# Antibody recognition of a DUF7674 protein

The target was a DUF7674 domain-containing protein from Bacteria candidate phyla.

Target sequence: MADDDAMTPEELLGRLVRLFPDFAEYWNGPDNDERDSDGSFTLHGAFGEFSAYFCERYEELPAERVQALAWLLSECMADPDSDLDDAAASGFLENVAAERFHGDFERYLIGRPLEFYAQWGEGQGL

Starting antibody Fv, numbered sequentially along each chain: VH: EVQLVESGGGLVQPGGSLRLSCAASGFTISDAWMHWVRQAPGKGLEWVASIVLVYNLTYYADSVKGRFTISADTSKNTAYLQMNSLRAEDTAVYYCARDRESDDYPEGLDYWGQGTLVTVSS VL: DIQMTQSPSSLSASVGDRVTITCRASQSIVIFLAWYQQKPGKAPKLLIYSADNLESGVPSRFSGSRSGTDFTLTISSLQPEDFATYYCQQELKFPFTFGQGTKVEIK

The predicted pose of the binder on its target:
Amino acid sequence: MADDDAMTPEELLGRLVRLFPDFAEYWNGPDNDERDSDGSFTLHGAFGEFSAYFCERYEELPAERVQALAWLLSECMADPDSDLDDAAASGFLENVAAERFHGDFERYLIGRPLEFYAQWGEGQGL
Amino acid sequence: EVQLVESGGGLVQPGGSLRLSCAASGFTISDAWMHWVRQAPGKGLEWVASIVLVYNLTYYADSVKGRFTISADTSKNTAYLQMNSLRAEDTAVYYCARDRESDDYPEGLDYWGQGTLVTVSS
Amino acid sequence: DIQMTQSPSSLSASVGDRVTITCRASQSIVIFLAWYQQKPGKAPKLLIYSADNLESGVPSRFSGSRSGTDFTLTISSLQPEDFATYYCQQELKFPFTFGQGTKVEIK
Repeated sequence: MADDDAMTPEELLGRLVRLFPDFAEYWNGPDNDERDSDGSFTLHGAFGEFSAYFCERYEELPAERVQALAWLLSECMADPDSDLDDAAASGFLENVAAERFHGDFERYLIGRPLEFYAQWGEGQGL
Repeated sequence: EVQLVESGGGLVQPGGSLRLSCAASGFTISDAWMHWVRQAPGKGLEWVASIVLVYNLTYYADSVKGRFTISADTSKNTAYLQMNSLRAEDTAVYYCARDRESDDYPEGLDYWGQGTLVTVSS
Repeated sequence: DIQMTQSPSSLSASVGDRVTITCRASQSIVIFLAWYQQKPGKAPKLLIYSADNLESGVPSRFSGSRSGTDFTLTISSLQPEDFATYYCQQELKFPFTFGQGTKVEIK
């Protein structure tokens, strides 16, 4: 069953750019150091660069796409021992948790993504 | 107006190779997601491959991984499908299709070519 | 992979009938579903994108709807030119799978 296959960095990037096509400005921009010289990148690198995009663009993003991202995060974090879980948690959720939109984005999340994200926002000031 | 014209189909023996071309006009392929979709005689549609030039990414159906390569030449505004190690089950009409041109969000395959037939037979 | 289960596989209908075709995704695809019409010997033609948006130039008798993972294409009053095969496709997650098709035939 293909649904159980671990997501590759290329598959993750494809999922993110499908949801947010204008992420290209960040991914292909001169400041993206998450790609190695041969063009390769990691799960954490893809989520990390995407977190920068998400933080900057949140106010412009359609609600249905943000909801789809929340479900993608649930998919990524289904196995808490996986590299994909670690990348989603520390590469993305942790990076966006201190933003002014924290409470608004929290409403899209369920399960483990929500549990992780909520603990970062409480008492973090922030 | 947007047009997609496939070429390069034909009769080939099992294990052979073909290269399909998809010449685009009316839009710039580097701004779009380009796809190959095939249809075996009397059967349904099957997605084969995609190229996302903006991110320099390619994706393949499991049935063709390692045998097919999607590519593009932006100077010719043309996408390609290199098909190697062809099998009888690869016999199909091959369509190229554009994902919508909107910068904001994908909205389906809004333009298709007329297809090119690939027949893999001894 | 996301499986797209389309029903029925075929149907017979008369001009003027209301026709409903369903497509079920094996997991959530949000709104990332398109409907295509294909006539014999022709390329597919996009009818509906993003689950319920009518493509430009497509007659208003076509409509799409969603309830969870169930998607419906409706033709409110079937016309002679609507006899064709209809496909759904999910476009959220690679591979971008199609339903197996629904052939609409003259009764």

All structures and binding outcomes here were predicted by computer, and none was measured.

## 1. Heavy-chain positions 55 and 105

The first design put phenylalanine in place of heavy-chain Tyr55 and glutamine in place of heavy-chain Tyr105. The pair was computed to be about neutral, so the starting antibody remained the working design. Lacking a hydroxyl, Phe55 lost the hydrogen bond to the backbone of target Ala24, but added packing against target Leu13 and Asn28. Gln105 only grazed target Arg65, where the tyrosine had rested. Gains and losses may have cancelled.

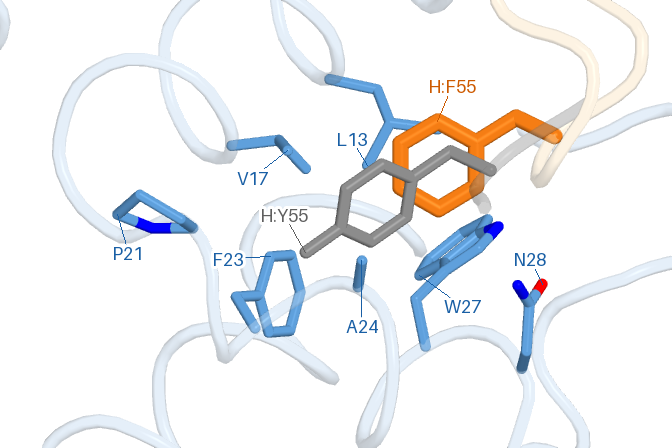
Phenylalanine (orange) in place of heavy-chain Tyr55 (gray), with target residues including Val17, Ala24 and Trp27 in blue. Dashes in these pictures mark polar contacts in a single prediction; some don't hold up in repeat predictions, and the text doesn't count them.

## 2. Heavy-chain position 99 and light-chain position 31

With glutamate in place of heavy-chain Asp99 and threonine in place of light-chain Ile31, the modelled interface improved, and this became the working design. Glu99 kept the salt bridge to target Arg18, perhaps reaching it more comfortably with its longer side chain. Thr31 made no lasting contact, whereas isoleucine had brushed target Glu64. Elsewhere, heavy-chain Tyr55 gained packing against target Asn28, and light-chain Glu91 lost its salt bridge to target Arg18.

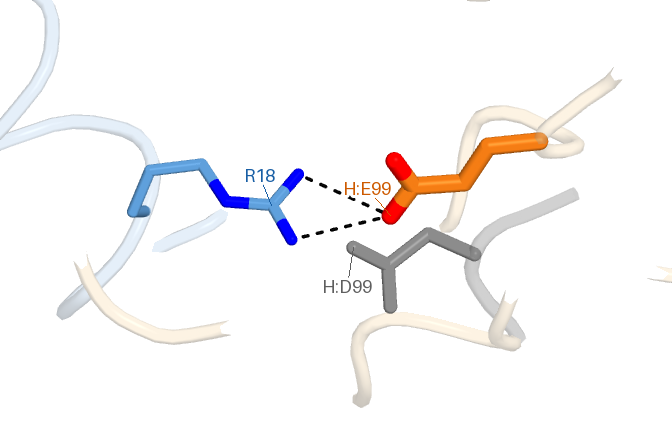
Glutamate in place of heavy-chain Asp99, beside target Arg18.

## 3. Heavy-chain position 103 and light-chain position 96

Glutamate in place of heavy-chain Asp103, with tryptophan in place of light-chain Phe96, was computed to be unfavorable, and neither swap was kept. Glu103 still held a negative charge near target Glu25. Trp96 scarcely met target Arg18, against which phenylalanine had packed, suggesting that the larger ring fitted poorly. The backbone of heavy-chain Asp104 also lost its hydrogen bond to target Arg65.

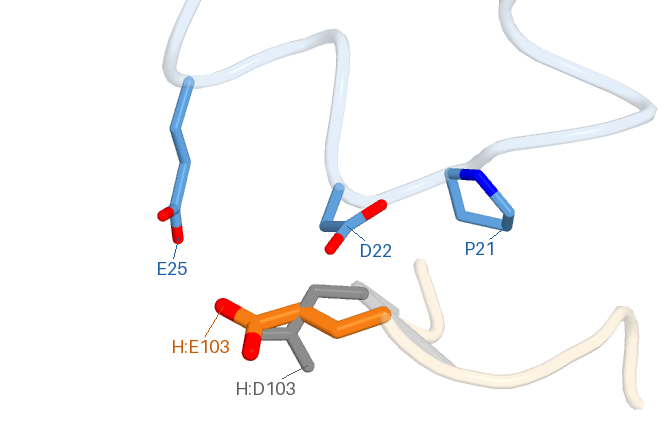
Glutamate in place of heavy-chain Asp103, near target Pro21, Asp22 and Glu25.

## 4. Heavy-chain position 57 and light-chain position 30

Next came phenylalanine in place of heavy-chain Leu57 and glycine in place of light-chain Val30. The modelled interface improved, and both swaps entered the working design. Leucine had lain against target Glu10 and Leu13; in a shifted pose, phenylalanine covered target Leu13, Val17 and Ala24, a nonpolar patch plausibly suited to its ring. Gly30 gave up valine's packing against target Glu64. Meanwhile, heavy-chain Tyr105 settled against target Pro21 and Pro62, and the backbone of heavy-chain Pro106 hydrogen-bonded to target Arg65.

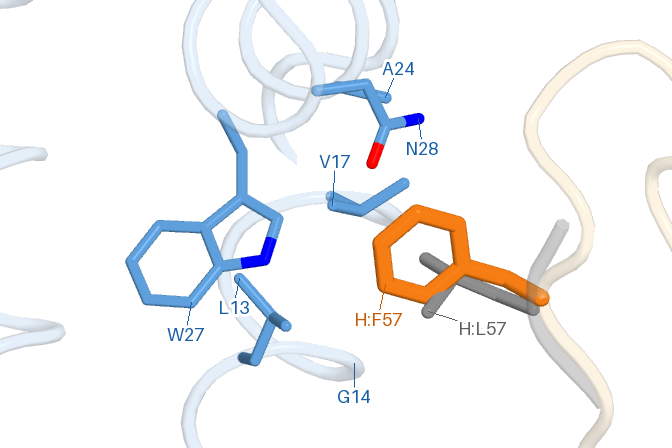
Phenylalanine in place of heavy-chain Leu57, near target Leu13, Val17 and Ala24, with the old binder overlaid on the new pose.

## 5. Heavy-chain position 57 and light-chain positions 27 and 32

This design combined isoleucine in place of heavy-chain Phe57 with arginine in place of both light-chain Gln27 and Phe32. It was computed to be strongly unfavorable and was dropped. No reliable pose emerged, leaving only the old contacts as clues. Gln27 had made no stable contact, but Phe57 had covered the nonpolar patch and Phe32 had lain against target Glu64, Arg65 and Ala68. Losing either ring could have been costly.

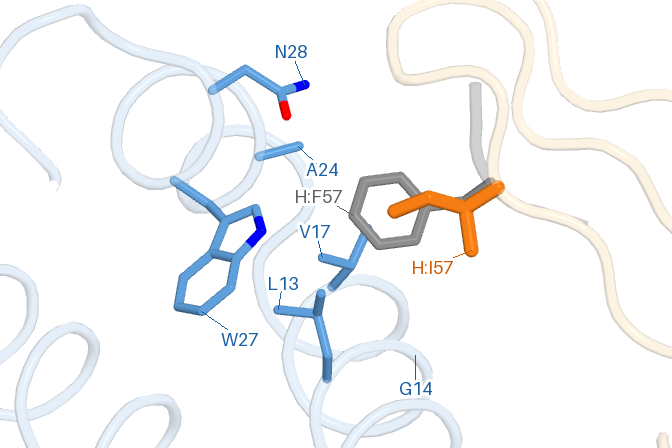
Isoleucine in place of heavy-chain Phe57, overlaid on the earlier pose near target Leu13, Val17 and Ala24.

## 6. Light-chain positions 28 and 32

With threonine in place of light-chain Ser28 and aspartate in place of light-chain Phe32, the modelled interface deteriorated sharply, and the working design stood. The antibody could not be placed with confidence. Ser28 had packed against target Trp71, and threonine was a modest change there. Aspartate seemed the likelier cause, since it removed a ring and introduced negative charge where target Glu64 had been close.

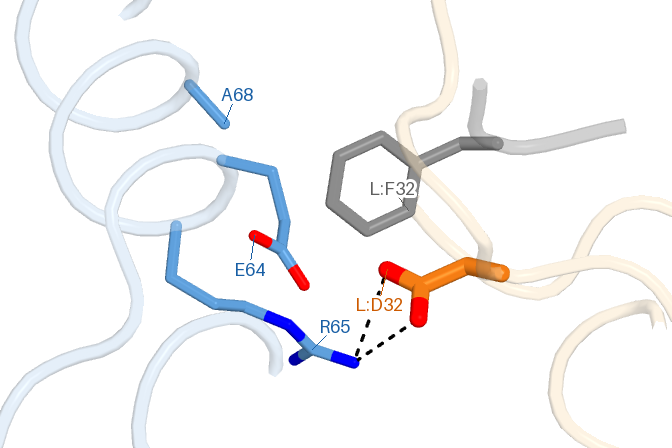
Aspartate in place of light-chain Phe32, with target Glu64, Arg65 and Ala68.

## 7. Heavy-chain position 57 and light-chain position 31

Leucine in place of heavy-chain Phe57 and isoleucine in place of light-chain Thr31 restored two starting residues. The reversal was computed to be unfavorable and was discarded. Leu57 returned to target Glu10 and Leu13, leaving Val17 and Ala24. Ile31 packed against target Glu64 but lacked the backbone hydrogen bond that Thr31 had by then formed with it. Heavy-chain Tyr55 regained some earlier contacts, apparently without making up the difference.

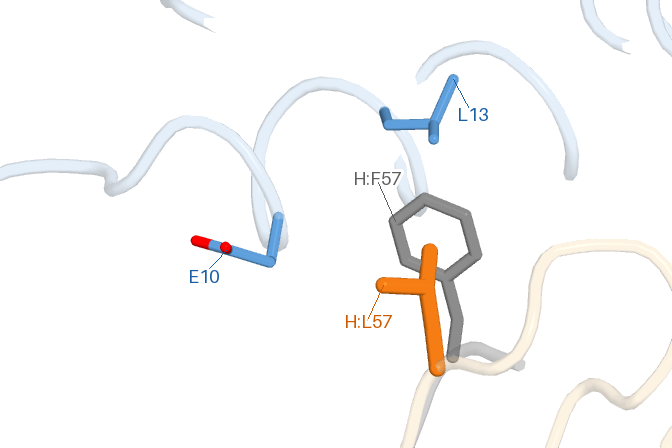
Leucine in place of heavy-chain Phe57, near target Glu10 and Leu13, with the old binder overlaid on the new pose.

## 8. Heavy-chain positions 32 and 104 and light-chain position 91

Here the swaps were tyrosine in place of heavy-chain Ala32, glycine in place of heavy-chain Asp104 and aspartate in place of light-chain Glu91. Together they were computed to be favorable, and all joined the working design. The contacts did not explain why. As before, position 32 had no consistent partner, position 104 skimmed target Pro21, and the backbone at position 91 hydrogen-bonded to target Arg18.

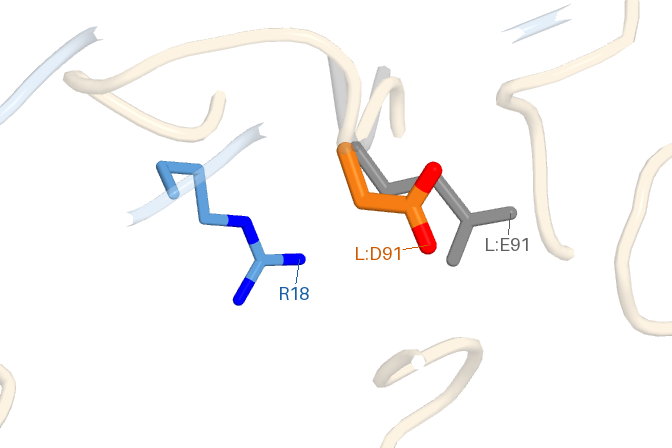
Aspartate in place of light-chain Glu91, beside target Arg18.

## 9. Heavy-chain positions 99 and 106

Tyrosine in place of both heavy-chain Glu99 and Pro106 made the modelled interface deteriorate greatly, and the design was set aside. Tyr99 lay against target Arg18 but, being uncharged, could not keep the salt bridge. Position 106 switched its packing from target Arg18 to Pro21, and its backbone hydrogen bond from target Arg65 to Arg18. The pose moved, possibly because the bulky rings crowded the space around Arg18.

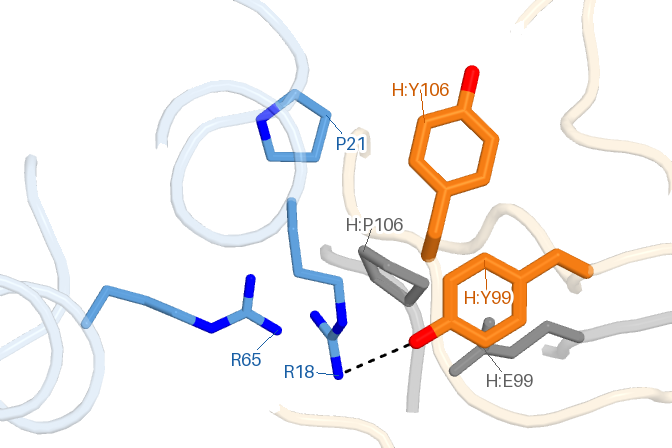
Tyrosine in place of heavy-chain Pro106 and Glu99, with target Arg18, Pro21 and Arg65.

## 10. Heavy-chain positions 59, 99 and 104

The heavy chain received tryptophan in place of Tyr59, glutamine in place of Glu99 and threonine in place of Gly104. This combination was computed to be unfavorable and was not retained. Trp59 packed against target Gly14 and Val17 but lost tyrosine's hydrogen bond to the Gly14 backbone. Thr104 lost glycine's faint contact with target Pro21. Gln99, similar in size to glutamate but neutral, hardly engaged target Arg18, suggesting that charge mattered there.

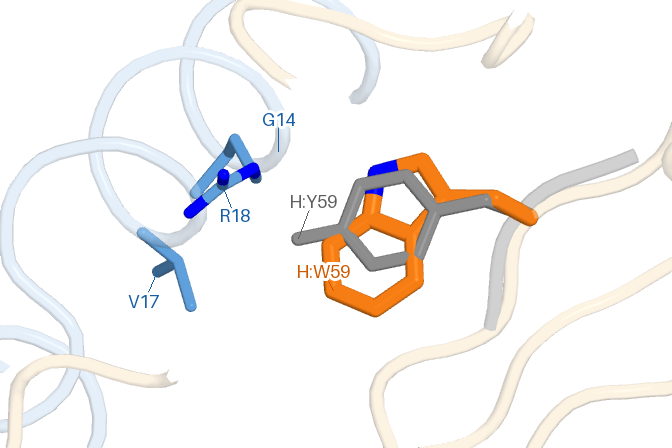
Tryptophan in place of heavy-chain Tyr59, near target Gly14, Val17 and Arg18.

## 11. Light-chain positions 31 and 92

Tyrosine in place of light-chain Thr31 and valine in place of light-chain Leu92 were computed to be highly unfavorable together, leaving the working design unchanged. Tyr31 only brushed target Glu64, with which threonine had both packed and hydrogen-bonded. Val92 lost leucine's contact with target Trp71, perhaps for lack of reach. The pose shifted, and heavy-chain Tyr55 and Tyr59 lost their hydrogen bonds to target Glu25 and Gly14, respectively.

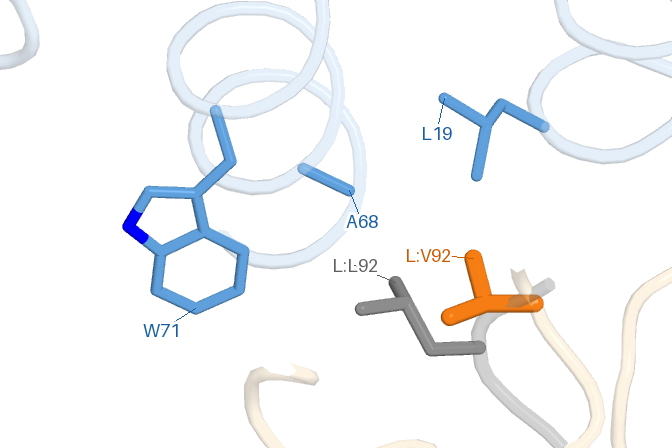
Valine in place of light-chain Leu92, with target Leu19, Ala68 and Trp71.

## 12. Heavy-chain positions 55 and 59

With histidine in place of heavy-chain Tyr55 and arginine in place of heavy-chain Tyr59, the modelled interface deteriorated, and both swaps were dropped. His55 traded the hydrogen bond to target Glu25 for others to target Pro21 and Asn28. Arg59 merely skirted target Glu10, Glu11 and Gly14, forming no salt bridge despite the nearby acids. Losing tyrosine's packing and hydrogen bond at target Gly14 may have outweighed histidine's gains.

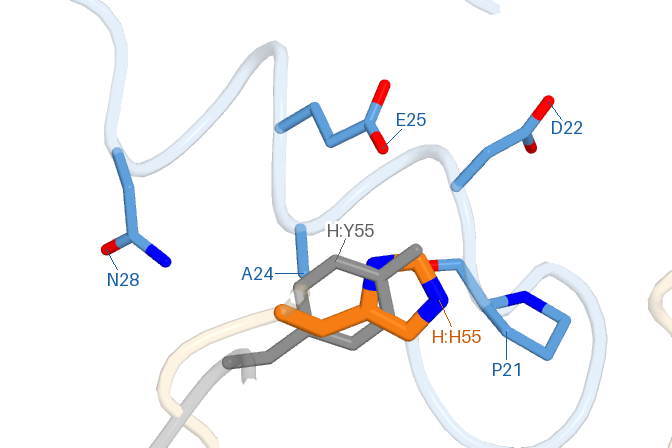
Histidine in place of heavy-chain Tyr55, near target Pro21, Glu25 and Asn28.

## 13. Heavy-chain position 57 and light-chain position 96

Another design put tryptophan in place of heavy-chain Phe57 and tyrosine in place of light-chain Phe96. It was computed to be very unfavorable and was not carried forward. The phenylalanines had packed against the target's nonpolar patch and Arg18, respectively. One or both sites may have been intolerant of a larger, more polar ring, but there was no trustworthy pose to confirm this.

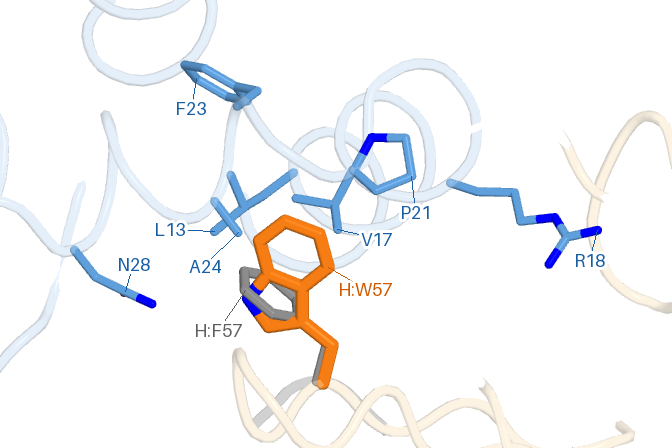
Tryptophan in place of heavy-chain Phe57, overlaid on the earlier pose near target Leu13, Val17 and Ala24.

## 14. Heavy-chain position 106 and light-chain position 31

Glutamate in place of heavy-chain Pro106 accompanied arginine in place of light-chain Thr31. The modelled interface deteriorated severely, and the design was rejected. Arg31 replaced threonine's hydrogen bond to target Glu64 with a salt bridge. Glu106, however, lost proline's packing against target Arg18 and its backbone hydrogen bond to target Arg65. As the pose shifted, heavy-chain Phe57 left target Val17. The new charge pair apparently could not offset these losses.

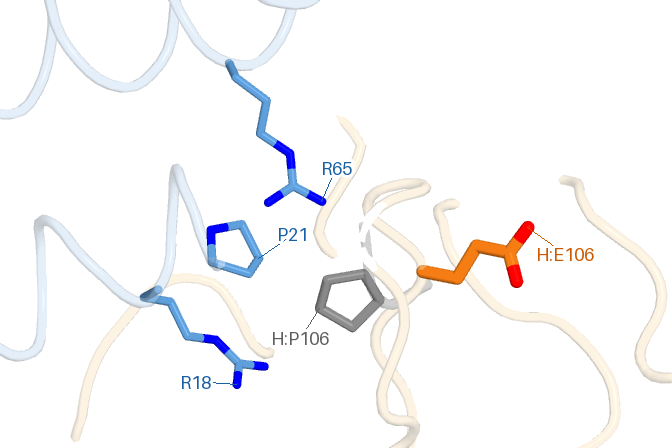
Glutamate in place of heavy-chain Pro106, with target Arg18, Pro21 and Arg65.

## What the predictions favored

Design 8 was the best overall, with a confidently modelled interface computed to be far more favorable than the starting one. It carried the swaps to heavy-chain Tyr32, Phe57, Glu99 and Gly104 and light-chain Gly30, Thr31 and Asp91.

Final sequence: VH: EVQLVESGGGLVQPGGSLRLSCAASGFTISDYWMHWVRQAPGKGLEWVASIVLVYNFTYYADSVKGRFTISADTSKNTAYLQMNSLRAEDTAVYYCARERESDGYPEGLDYWGQGTLVTVSS VL: DIQMTQSPSSLSASVGDRVTITCRASQSIGTFLAWYQQKPGKAPKLLIYSADNLESGVPSRFSGSRSGTDFTLTISSLQPEDFATYYCQQDLKFPFTFGQGTKVEIK

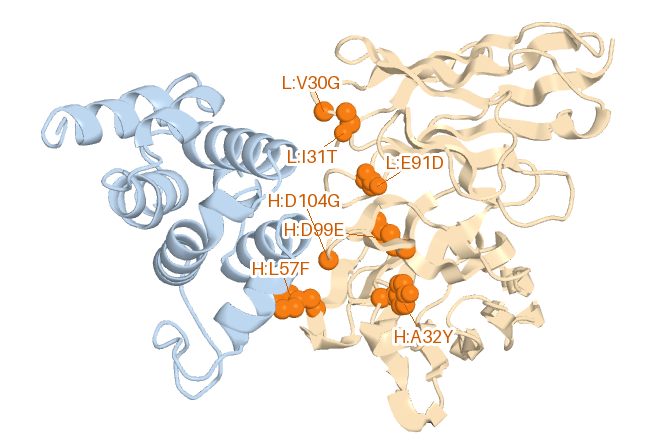
The final complex, with the target pale blue, the binder pale orange and side chains changed from the start as orange spheres.

No swap was tested alone, so preferences at individual positions remained inferences. The predictions favored surrounding target Arg18 with an acid at heavy-chain position 99, a backbone hydrogen bond from light-chain Asp91, and rings from heavy-chain Trp33 and Pro106 and light-chain Phe94 and Phe96.

Around this center, they favored heavy-chain aromatics: Phe57 on target Leu13, Val17 and Ala24, Tyr55 and Tyr59 hydrogen-bonding to target Glu25 and Gly14, and Tyr105 against target Pro21 and Pro62. Target Glu64 was best met by small, polar light-chain Thr31 beside aromatic light-chain Phe32. Light-chain Ser28 and Leu92 covered target Trp71, while light-chain Lys93 paired with target Glu75.

The changes to avoid were those seen in disfavored designs: neutralizing heavy-chain Glu99, replacing heavy-chain Phe57, Tyr59 or Pro106, putting a charge at light-chain position 32, enlarging light-chain Thr31 or Phe96, and shortening light-chain Leu92.